# Designing an antibody Fv against an NTP-binding protein

The target was an NTP-binding protein from Gammaproteobacteria.

Target sequence: MTKRPERAPRTIALRGDLTAREVPGRYAESLAWRRANALPVAVDLAGVGRTDSSVLALLLEWQAWAHASGTAIEFHNPPAALKTFASLSAASPLLGWPEDTPASQG

Starting Fv (heavy chain H: and light chain L:, each numbered sequentially): VH: QVQLVESGGGSVQPGRSLRLSCEASGFTFSDYYMHWVRQPPGKGLEWVSSISTDGGRTAYADSVKGRFTISRDNARNSLYLQMNSLRLEDTAFYYCAKEDEDDDGFTYYLGYWGQGTLVTVSS VL: QSVLTQPPSASGTPGQRVTISCSGSSSNIGSSDVYWYQQLPGTAPKLLIYRDDERASGVPDRFSGSRSGTSASLAISGLRSEDEADYYCAAIDFSSGAGFVFGTGTKVTVL

Predicted starting complex, target first:
Amino acid sequence: MTKRPERAPRTIALRGDLTAREVPGRYAESLAWRRANALPVAVDLAGVGRTDSSVLALLLEWQAWAHASGTAIEFHNPPAALKTFASLSAASPLLGWPEDTPASQG
Amino acid sequence: QVQLVESGGGSVQPGRSLRLSCEASGFTFSDYYMHWVRQPPGKGLEWVSSISTDGGRTAYADSVKGRFTISRDNARNSLYLQMNSLRLEDTAFYYCAKEDEDDDGFTYYLGYWGQGTLVTVSS
Amino acid sequence: QSVLTQPPSASGTPGQRVTISCSGSSSNIGSSDVYWYQQLPGTAPKLLIYRDDERASGVPDRFSGSRSGTSASLAISGLRSEDEADYYCAAIDFSSGAGFVFGTGTKVTVL
């Protein structure tokens, strides 16, 4: 019944627009995971629609929580725009993404 | 009540094409990802394809990439699977499945399934 | 394509406990929640367990799920004749994108 009410699923899927409008709400929801010390092990980004650079702050914060707990989160299927933002911000290694080049978008 | 009714199955020769349809009712079709899953007679389940709510994002099993195309018509509450270049190993029951989410909105699973339509590929 | 490995069959007498294993890898069970589906003879699959150990609506508490590392298990306690079915585990597999993968299936027979 109340078993693991605040634990994250092992994989979470982010879907729809994920911009500065949505990011604060997603962050607030994730604080329960931090308090329970029960983070996801993977995040699926395949369903993300419109996005902006605020998403990087969210994903990097989650990765920082994971690293503090001695683990890491896998971020899968990022949209091309988000990979570009990460490359421009030198964040790609922290998110586990290959260095982006103009010929490799997609 | 959620209902999913598949149609368009039949017998065809290798190399030919078929188009499957799934008519949905009992829920707001445009709010949910939809999936195709297949099952060869007497064998196990194999995920085939998925499509996002507006049809803008699709995914395919490696075994069908380049040959099968998933699509949807939200005005008609219909899901489709165009199957080209059919092979013997595509013989299966094909199920239409509705994705559901758990209470926290982060996790998704195949909550409702149709009864399937049989595709037989034989010479 | 990736598959999750299950024993092909399991059996028990009424009232017994039957356990079905599901073996995967770090790219699927290790990174994904595990789901279990029941397929009664001649019918479509039905969701039984989601999020590793949560029962779907209407599923009796004699069905339970668990996970350890890259493996999962479904247990049926108090086995009944209506439990005779095929059982499939499922997970998301990230090694070739993010699609569902199913187990090879286990036929449960009630003796």
């Amino acid at each position: 019944m109340t078993k693991r009410p605040e634990r994250a699923p092992r994989t979470i899927a982010l879907r729809g627009d994920l911009t500065a409008r949505e990011v604060p709400g997603r962050y607030a929801e994730s604080l329960a995971w931090r308090r329970a010390n029960a983070l996801p092990v993977a995040v699926d980004l395949a369903g993300v629609g419109r996005t902006d650079s605020s998403v990087l702050a969210l994903l990097l914060e989650w990765q920082a929580w994971a690293h503090a707990s001695g683990t890491a989160i896998e971020f899968h299927n990022p949209p091309a725009a988000l990979k570009t933002f990460a490359s421009l911000s030198a964040a790609s290694p922290l998110l586990g993404w290959p260095e982006d080049t103009p010929a490799s978008q997609g | 009540q959620v209902q999913l009714v598949e149609s368009g199955g039949g017998s065809v020769q290798p190399g030919r094409s078929l188009r499957l349809s799934c008519e949905a009712s009992g829920f707001t079709f445009s709010d949910y990802y939809m999936h195709w899953v297949r099952q060869p007679p007497g064998k196990g389940l194999e995920w085939v394809s998925s499509i996002s709510t507006d049809g803008g994002r699709t995914a395919y099993a490696d075994s069908v990439k380049g040959r099968f195309t998933i699509s949807r018509d939200n005005a008609r509450n219909s899901l489709y699977l165009q199957m080209n270049s059919l092979r013997l190993e595509d013989t299966a029951f094909y199920y239409c499945a509705k994705e559901d989410e758990d209470d926290d909105g982060f996790t998704y699973y195949l909550g409702y399934w149709g009864q399937g339509t049989l595709v037989t590929v034989s010479s | 394509q990736s598959v999750l490995t299950q024993p092909p069959s399991a059996s028990g007498t009424p009232g017994q406990r039957v356990t079905i294993s599901c073996s995967g890898s770090s790219s699927n069970i290790g990174s994904s929640d595990v789901y279990w589906y029941q397929q009664l003879p001649g019918t479509a699959p039905k969701l039984l367990i989601y999020r590793d150990d949560e029962r779907a609506s209407g599923v009796p508490d004699r069905f339970s799920g668990s996970r350890s590392g890259t493996s999962a298990s479904l247990a049926i306690s108090g086995l009944r004749s209506e439990d005779e079915a095929d059982y499939y585990c499922a997970a998301i597999d990230f090694s070739s994108g993010a699609g569902f993968v199913f187990g090879t299936g286990t036929k449960v027979t009630v003796l």

All structures and binding effects here are computed estimates that only experiments could confirm.

## 1. Candidate at L:Ala98

When histidine was introduced in place of L:Ala98 in CDR-L3, predicted binding held steady. The alanine had only grazed target Asp44 and Asn77, and the histidine made no lasting contact. Little was lost or gained, and the starting design remained the running best.

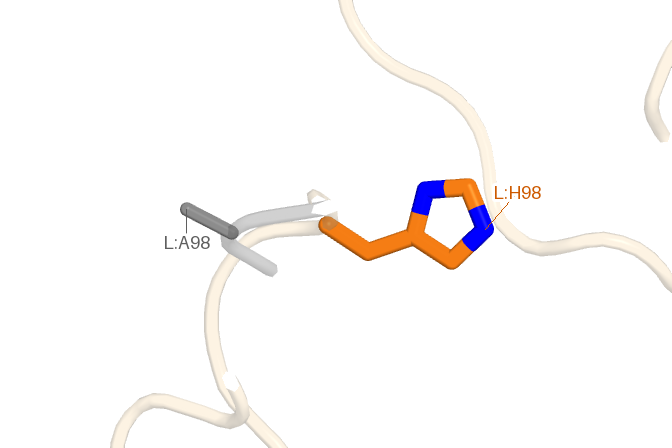
Histidine (orange) in place of L:Ala98 (gray), with the old binder laid onto the new pose and no target residue (blue in close-ups) near enough to draw. Each close-up shows one of several predicted models, with close polar atoms joined by dashes; only those that persist from model to model count as bonds in the text.

## 2. Candidate at L:Ser32

Relative to the running best, the candidate with asparagine in place of L:Ser32 was predicted to bind worse. This CDR-L1 serine lay lightly against target Arg10 and Thr11, between binder residues that hydrogen-bonded to the same stretch. The candidate had no reliable pose, so crowding by the larger amide is only a possible explanation. Serine stayed.

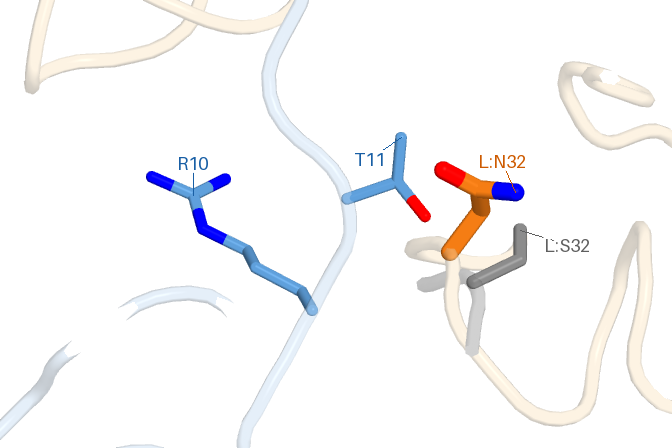
Asparagine in place of L:Ser32, with target Arg10 and Thr11.

## 3. Candidate at H:Glu99

Alanine in place of H:Glu99 was strongly unfavorable for predicted binding. The glutamate, in CDR-H3, had formed a salt bridge with target Arg15, which a methyl group cannot do. No dependable pose emerged, suggesting that the charge pair helped anchor the complex. The edit was dropped.

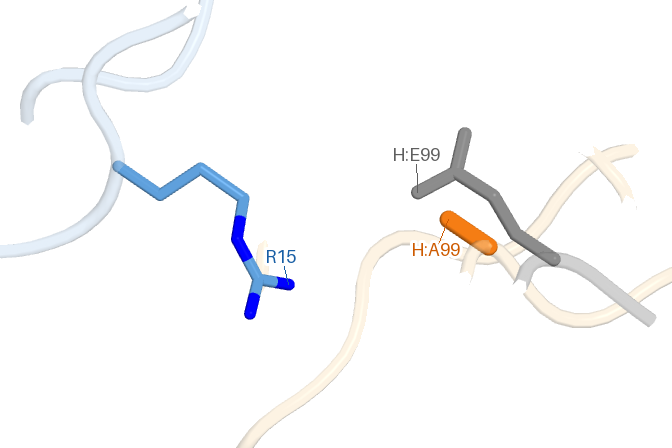
Alanine in place of H:Glu99, with target Arg15.

## 4. Candidate at H:Phe106

With isoleucine in place of H:Phe106, the candidate was predicted to be about as tight a binder as the running best. The CDR-H3 phenylalanine had packed between target strand residues Ile12 and Leu14 and helix residues Arg26, Glu29 and Trp33.

Isoleucine kept the packing against target Ile12 and Trp33 and the backbone hydrogen bond to target Ala13, but no longer reached the rest. That hydrophobic core and backbone pairing apparently sufficed. With nothing gained, phenylalanine was retained.

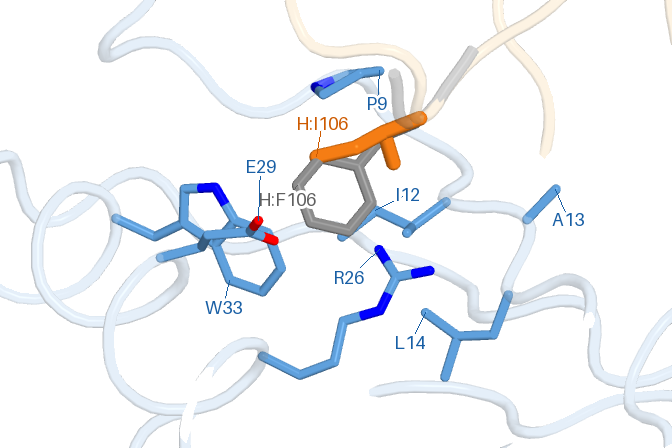
Isoleucine in place of H:Phe106, with target Pro9, Ile12, Ala13, Leu14, Arg26, Glu29 and Trp33.

## 5. Candidate at L:Asp33

Given lysine in place of L:Asp33, predicted binding dropped sharply. The CDR-L1 aspartate had rested against target Pro9 and Arg10 and hydrogen-bonded to the backbone of that arginine. The lysine candidate could not be placed with confidence. The edit probably cost a hydrogen-bond acceptor while bringing positive charge to an arginine-rich loop, and it was discarded.

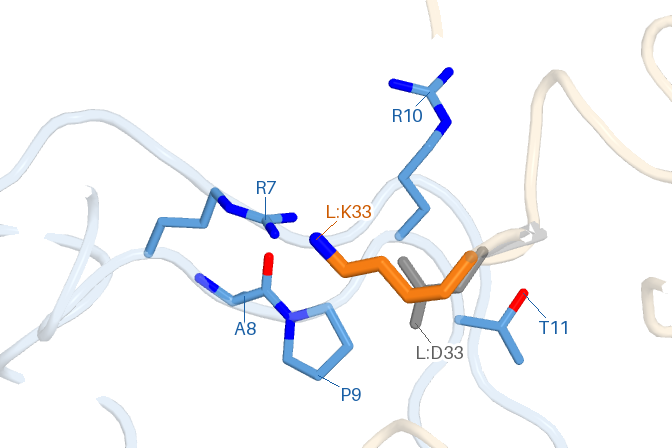
Lysine in place of L:Asp33, laid onto the earlier design's pose, with target Arg7, Ala8, Pro9, Arg10 and Thr11.

## 6. Candidate at H:Phe106

When tyrosine was introduced in place of H:Phe106, predicted binding improved. The ring preserved the phenylalanine's packing and its backbone bond to target Ala13, while the hydroxyl added a hydrogen bond to target Glu29. The gain plausibly came from engaging more of the pocket without giving anything up. This candidate became the running best.

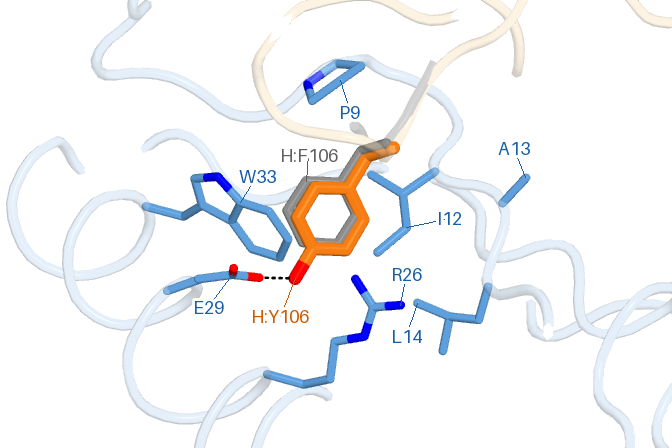
Tyrosine in place of H:Phe106, with target Pro9, Ile12, Ala13, Leu14, Arg26, Glu29 and Trp33.

## 7. Candidate at H:Tyr33

Relative to the running best, glutamine in place of H:Tyr33 gave weaker predicted binding. The CDR-H1 tyrosine had packed against target Arg15, whereas glutamine only brushed target Ala46 and Gly47.

H:Arg57 picked up packing on target Ala46 and hydrogen bonds to the backbone of target Leu45 and Asn77, but these did not compensate. An aromatic ring is a good partner for arginine, and its loss probably mattered more. Tyrosine was kept.

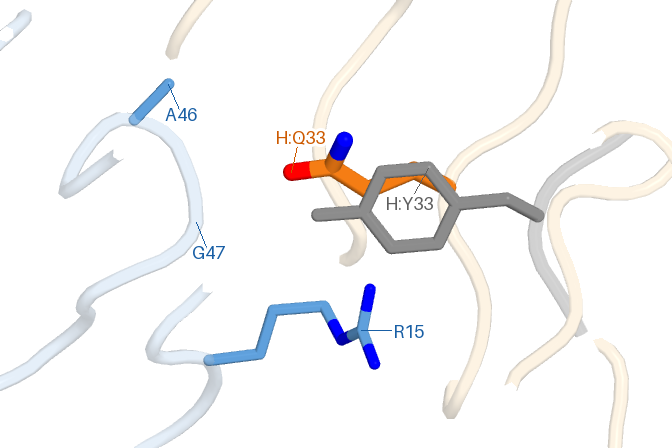
Glutamine in place of H:Tyr33, with target Arg15, Ala46 and Gly47.

## 8. Candidate at L:Ser32

Arginine in place of L:Ser32 was highly unfavorable for modelled binding. Where serine had just touched target Arg10 and Thr11, arginine left the complex without a trustworthy pose. As with asparagine, extra bulk may have been the problem, perhaps compounded by positive charge near target Arg10. The running best was unchanged.

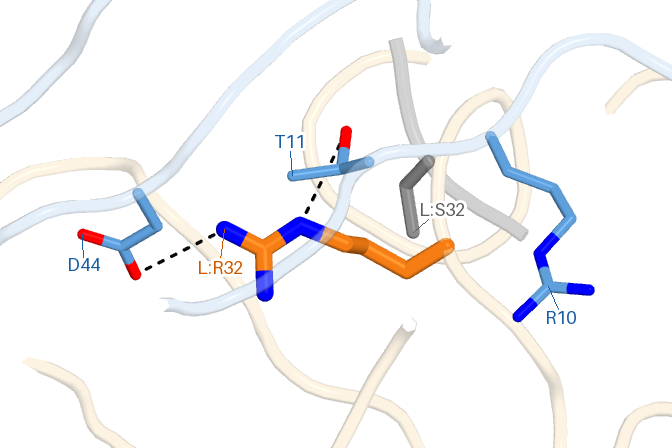
Arginine in place of L:Ser32, with target Arg10, Thr11 and Asp44.

## 9. Candidate at H:Thr53

The candidate carrying arginine in place of H:Thr53 was expected to bind about as tightly as the running best. The CDR-H2 threonine had made no persistent target contact. Arginine brought a like charge near target Arg15, seemingly at little cost, but formed no favorable interaction. It was not carried forward.

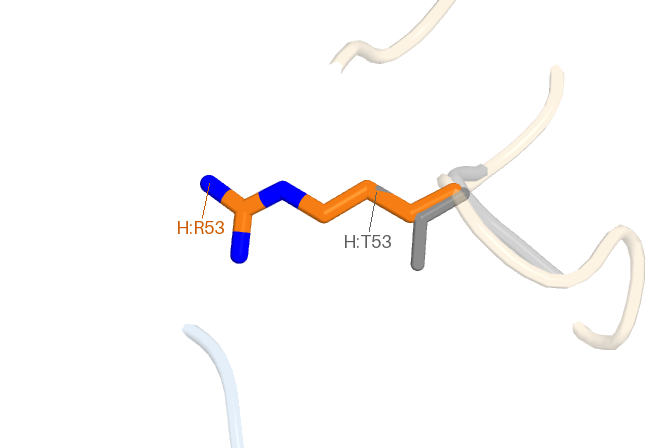
Arginine in place of H:Thr53, with no target residue near enough to draw.

## 10. Candidate at H:Glu99

With tyrosine in place of H:Glu99, computed binding fell steeply. The salt bridge to target Arg15 was no longer possible, and no reliable pose was found. A small neutral residue and a large one had now fared alike here, which pointed to the missing negative charge as the likely cause. Glutamate stayed.

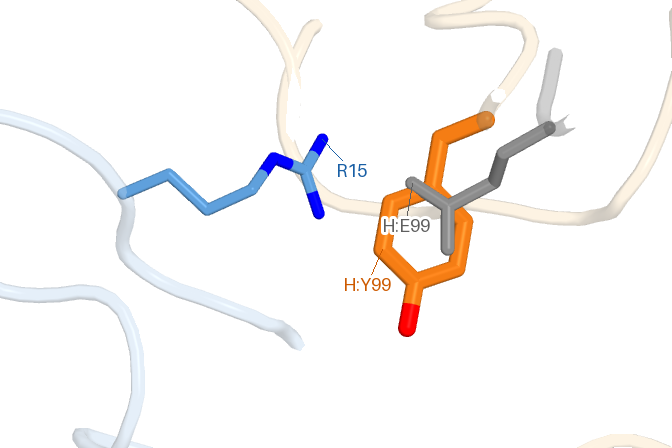
Tyrosine in place of H:Glu99, with target Arg15.

## 11. Candidate at L:Ala98

When serine was introduced in place of L:Ala98, predicted binding stayed about level. Alanine had no stable target contact in the running best, and the serine hydroxyl formed a hydrogen bond to target Asn77. Such a bond can do little more than replace one to water, which may explain the flat result. The edit was not adopted.

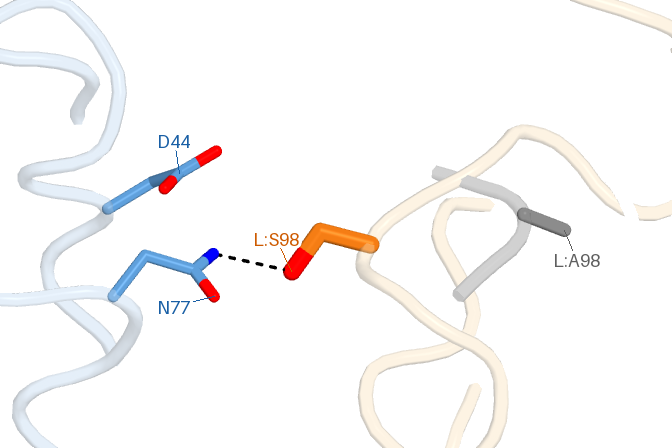
Serine in place of L:Ala98, with the old binder laid onto the new pose, and target Asp44 and Asn77.

## 12. Candidate at L:Phe94

Relative to the running best, the candidate with lysine in place of L:Phe94 was predicted to bind far worse. The CDR-L3 phenylalanine had lain across target strand residues Thr11, Asp44 and His76. Despite the nearby acid, lysine yielded no credible pose. The patch seemed to need a flat nonpolar surface more than a charge partner, and phenylalanine remained.

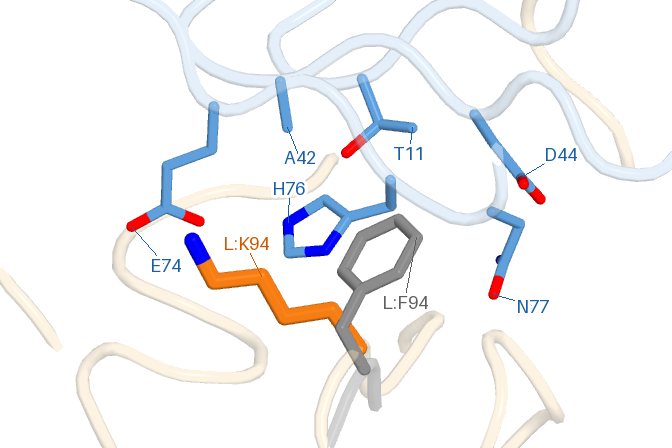
Lysine in place of L:Phe94, laid onto the earlier design's pose, with target Thr11, Ala42, Asp44, Glu74, His76 and Asn77.

## 13. Candidate at H:Tyr106

Tryptophan in place of H:Tyr106 was favorable for predicted binding. It gave up the hydrogen bond to target Glu29 but kept the existing packing and the backbone bond to target Ala13, and it extended to target Pro9 and Trp62. Next door, H:Thr107 gained a hydrogen bond to the backbone of target Thr11.

Fuller occupation of the pocket probably outweighed the lost bond, although the level result with isoleucine showed that the response did not simply track size. This candidate became the running best.

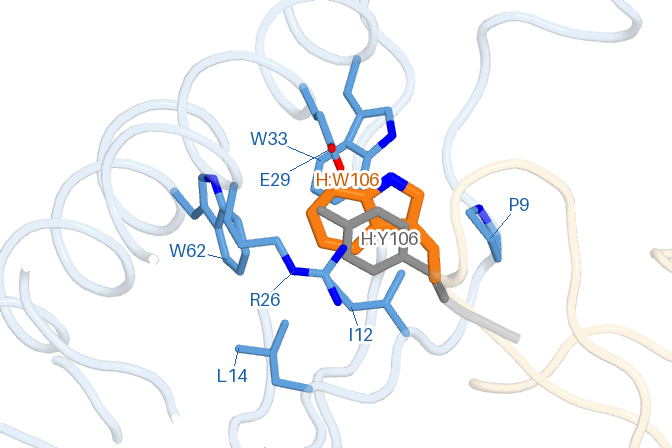
Tryptophan in place of H:Tyr106, with target Pro9, Ile12, Leu14, Arg26, Glu29, Trp33 and Trp62.

## 14. Candidate at L:Ala98

Serine in place of L:Ala98, now alongside H:Trp106, produced a tighter predicted binder than the running best. Alanine had only skimmed target Asp44 and Asn77, whereas serine hydrogen-bonded to both. L:Ser31 also recovered a hydrogen bond to target Glu74 that had been present in the starting design.

The same edit had been neutral alongside H:Tyr106, where it reached only target Asn77. The tryptophan may have shifted the pose enough for the hydroxyl to engage target Asp44 too. Serine was carried forward in the running best.

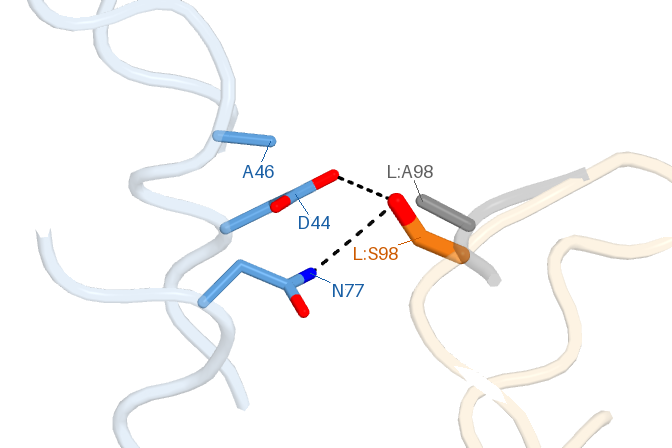
Serine in place of L:Ala98, with target Asp44, Ala46 and Asn77.

## 15. Candidate at H:Gly55

Given arginine in place of H:Gly55, predicted binding was essentially unchanged. Neither residue made sustained contact with the target from this CDR-H2 position, so the long side chain presumably stayed in solvent. Glycine was retained.

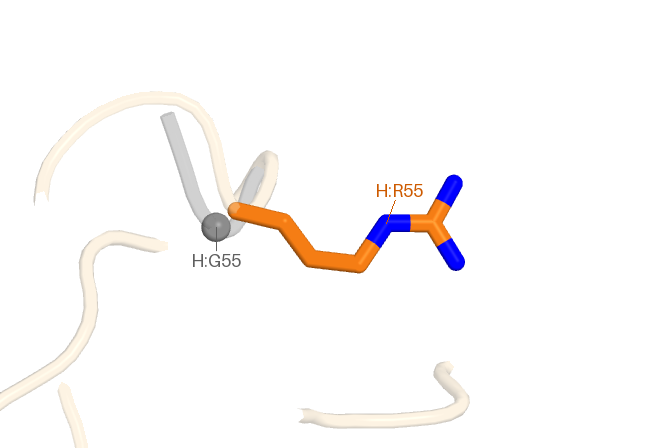
Arginine in place of H:Gly55, with no target residue near enough to draw.

## 16. Candidate at L:Phe94

When tyrosine was introduced in place of L:Phe94, predicted binding declined greatly. Tyrosine still packed on target Thr11 and His76 and added a hydrogen bond to that threonine. However, it lost the packing on target Asp44, and H:Thr107 lost its bond to the backbone of target Thr11.

Accommodating the hydroxyl may have displaced the ring, though these changes only partly explain so large a drop. Like lysine, tyrosine put a polar group where a plain ring had fitted. The edit was rejected.

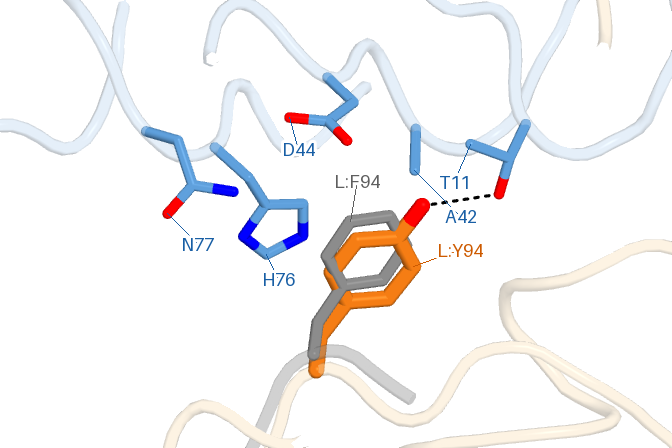
Tyrosine in place of L:Phe94, with target Thr11, Ala42, Asp44, His76 and Asn77.

## 17. Candidate at L:Ser32

Relative to the running best, glutamine in place of L:Ser32 gave much weaker predicted binding. Glutamine packed against target Thr11, which serine had merely grazed, and H:Trp106 gained contact with target Ser30. Meanwhile, the hydrogen bonds from H:Thr107 to the backbone of target Thr11 and from L:Ser31 to target Glu74 disappeared, as did the packing of L:Asp33 on target Pro9.

The longer side chain seemed to push its neighbors out of position, consistent with the results for asparagine and arginine. Serine stayed.

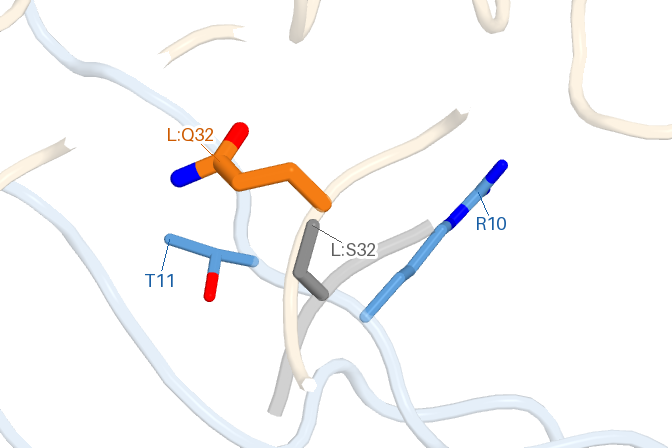
Glutamine in place of L:Ser32, with target Arg10 and Thr11.

## The best design

Candidate 14 was the best overall, with tryptophan in place of H:Phe106 and serine in place of L:Ala98. It was predicted to bind far better than the starting design, with a confidently modelled interface.

Final Fv: VH: QVQLVESGGGSVQPGRSLRLSCEASGFTFSDYYMHWVRQPPGKGLEWVSSISTDGGRTAYADSVKGRFTISRDNARNSLYLQMNSLRLEDTAFYYCAKEDEDDDGWTYYLGYWGQGTLVTVSS VL: QSVLTQPPSASGTPGQRVTISCSGSSSNIGSSDVYWYQQLPGTAPKLLIYRDDERASGVPDRFSGSRSGTSASLAISGLRSEDEADYYCAAIDFSSGSGFVFGTGTKVTVL

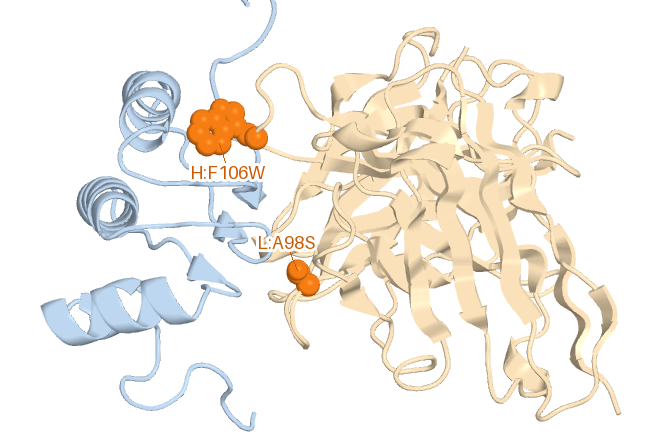
The whole final complex, with the target in pale blue, the binder in pale orange and the side chains that differ from the start as orange spheres.

## What this target wants from a binder

The predictions favored a large aromatic at H:106, ideally tryptophan, filling the pocket around target Ile12, Leu14, Trp33 and Trp62 while its backbone paired with target Ala13. Target Arg15 was best served by an acid at H:99 together with an aromatic ring at H:33. H:Tyr108 also packed there but was not varied.

On the light chain, the predictions favored aspartate at L:33 and a small residue at L:32, beside target Arg10 and Thr11. They favored phenylalanine at L:94 over target Thr11, Asp44 and His76. Serine at L:98 bonded to target Asp44 and Asn77, but it helped only once H:Trp106 was present. The salt bridges from L:Asp53 and L:Glu54 to target Arg7 and Arg4 also belonged to the final interface, though neither was probed.

The predictions argued against removing the charge at H:99 or the ring at H:33, enlarging L:32, placing lysine at L:33, or adding a polar group at L:94. Arginine at H:53 or H:55 and histidine at L:98 offered no benefit. A new contact was no guarantee of tighter predicted binding, particularly when existing ones were disturbed to make it.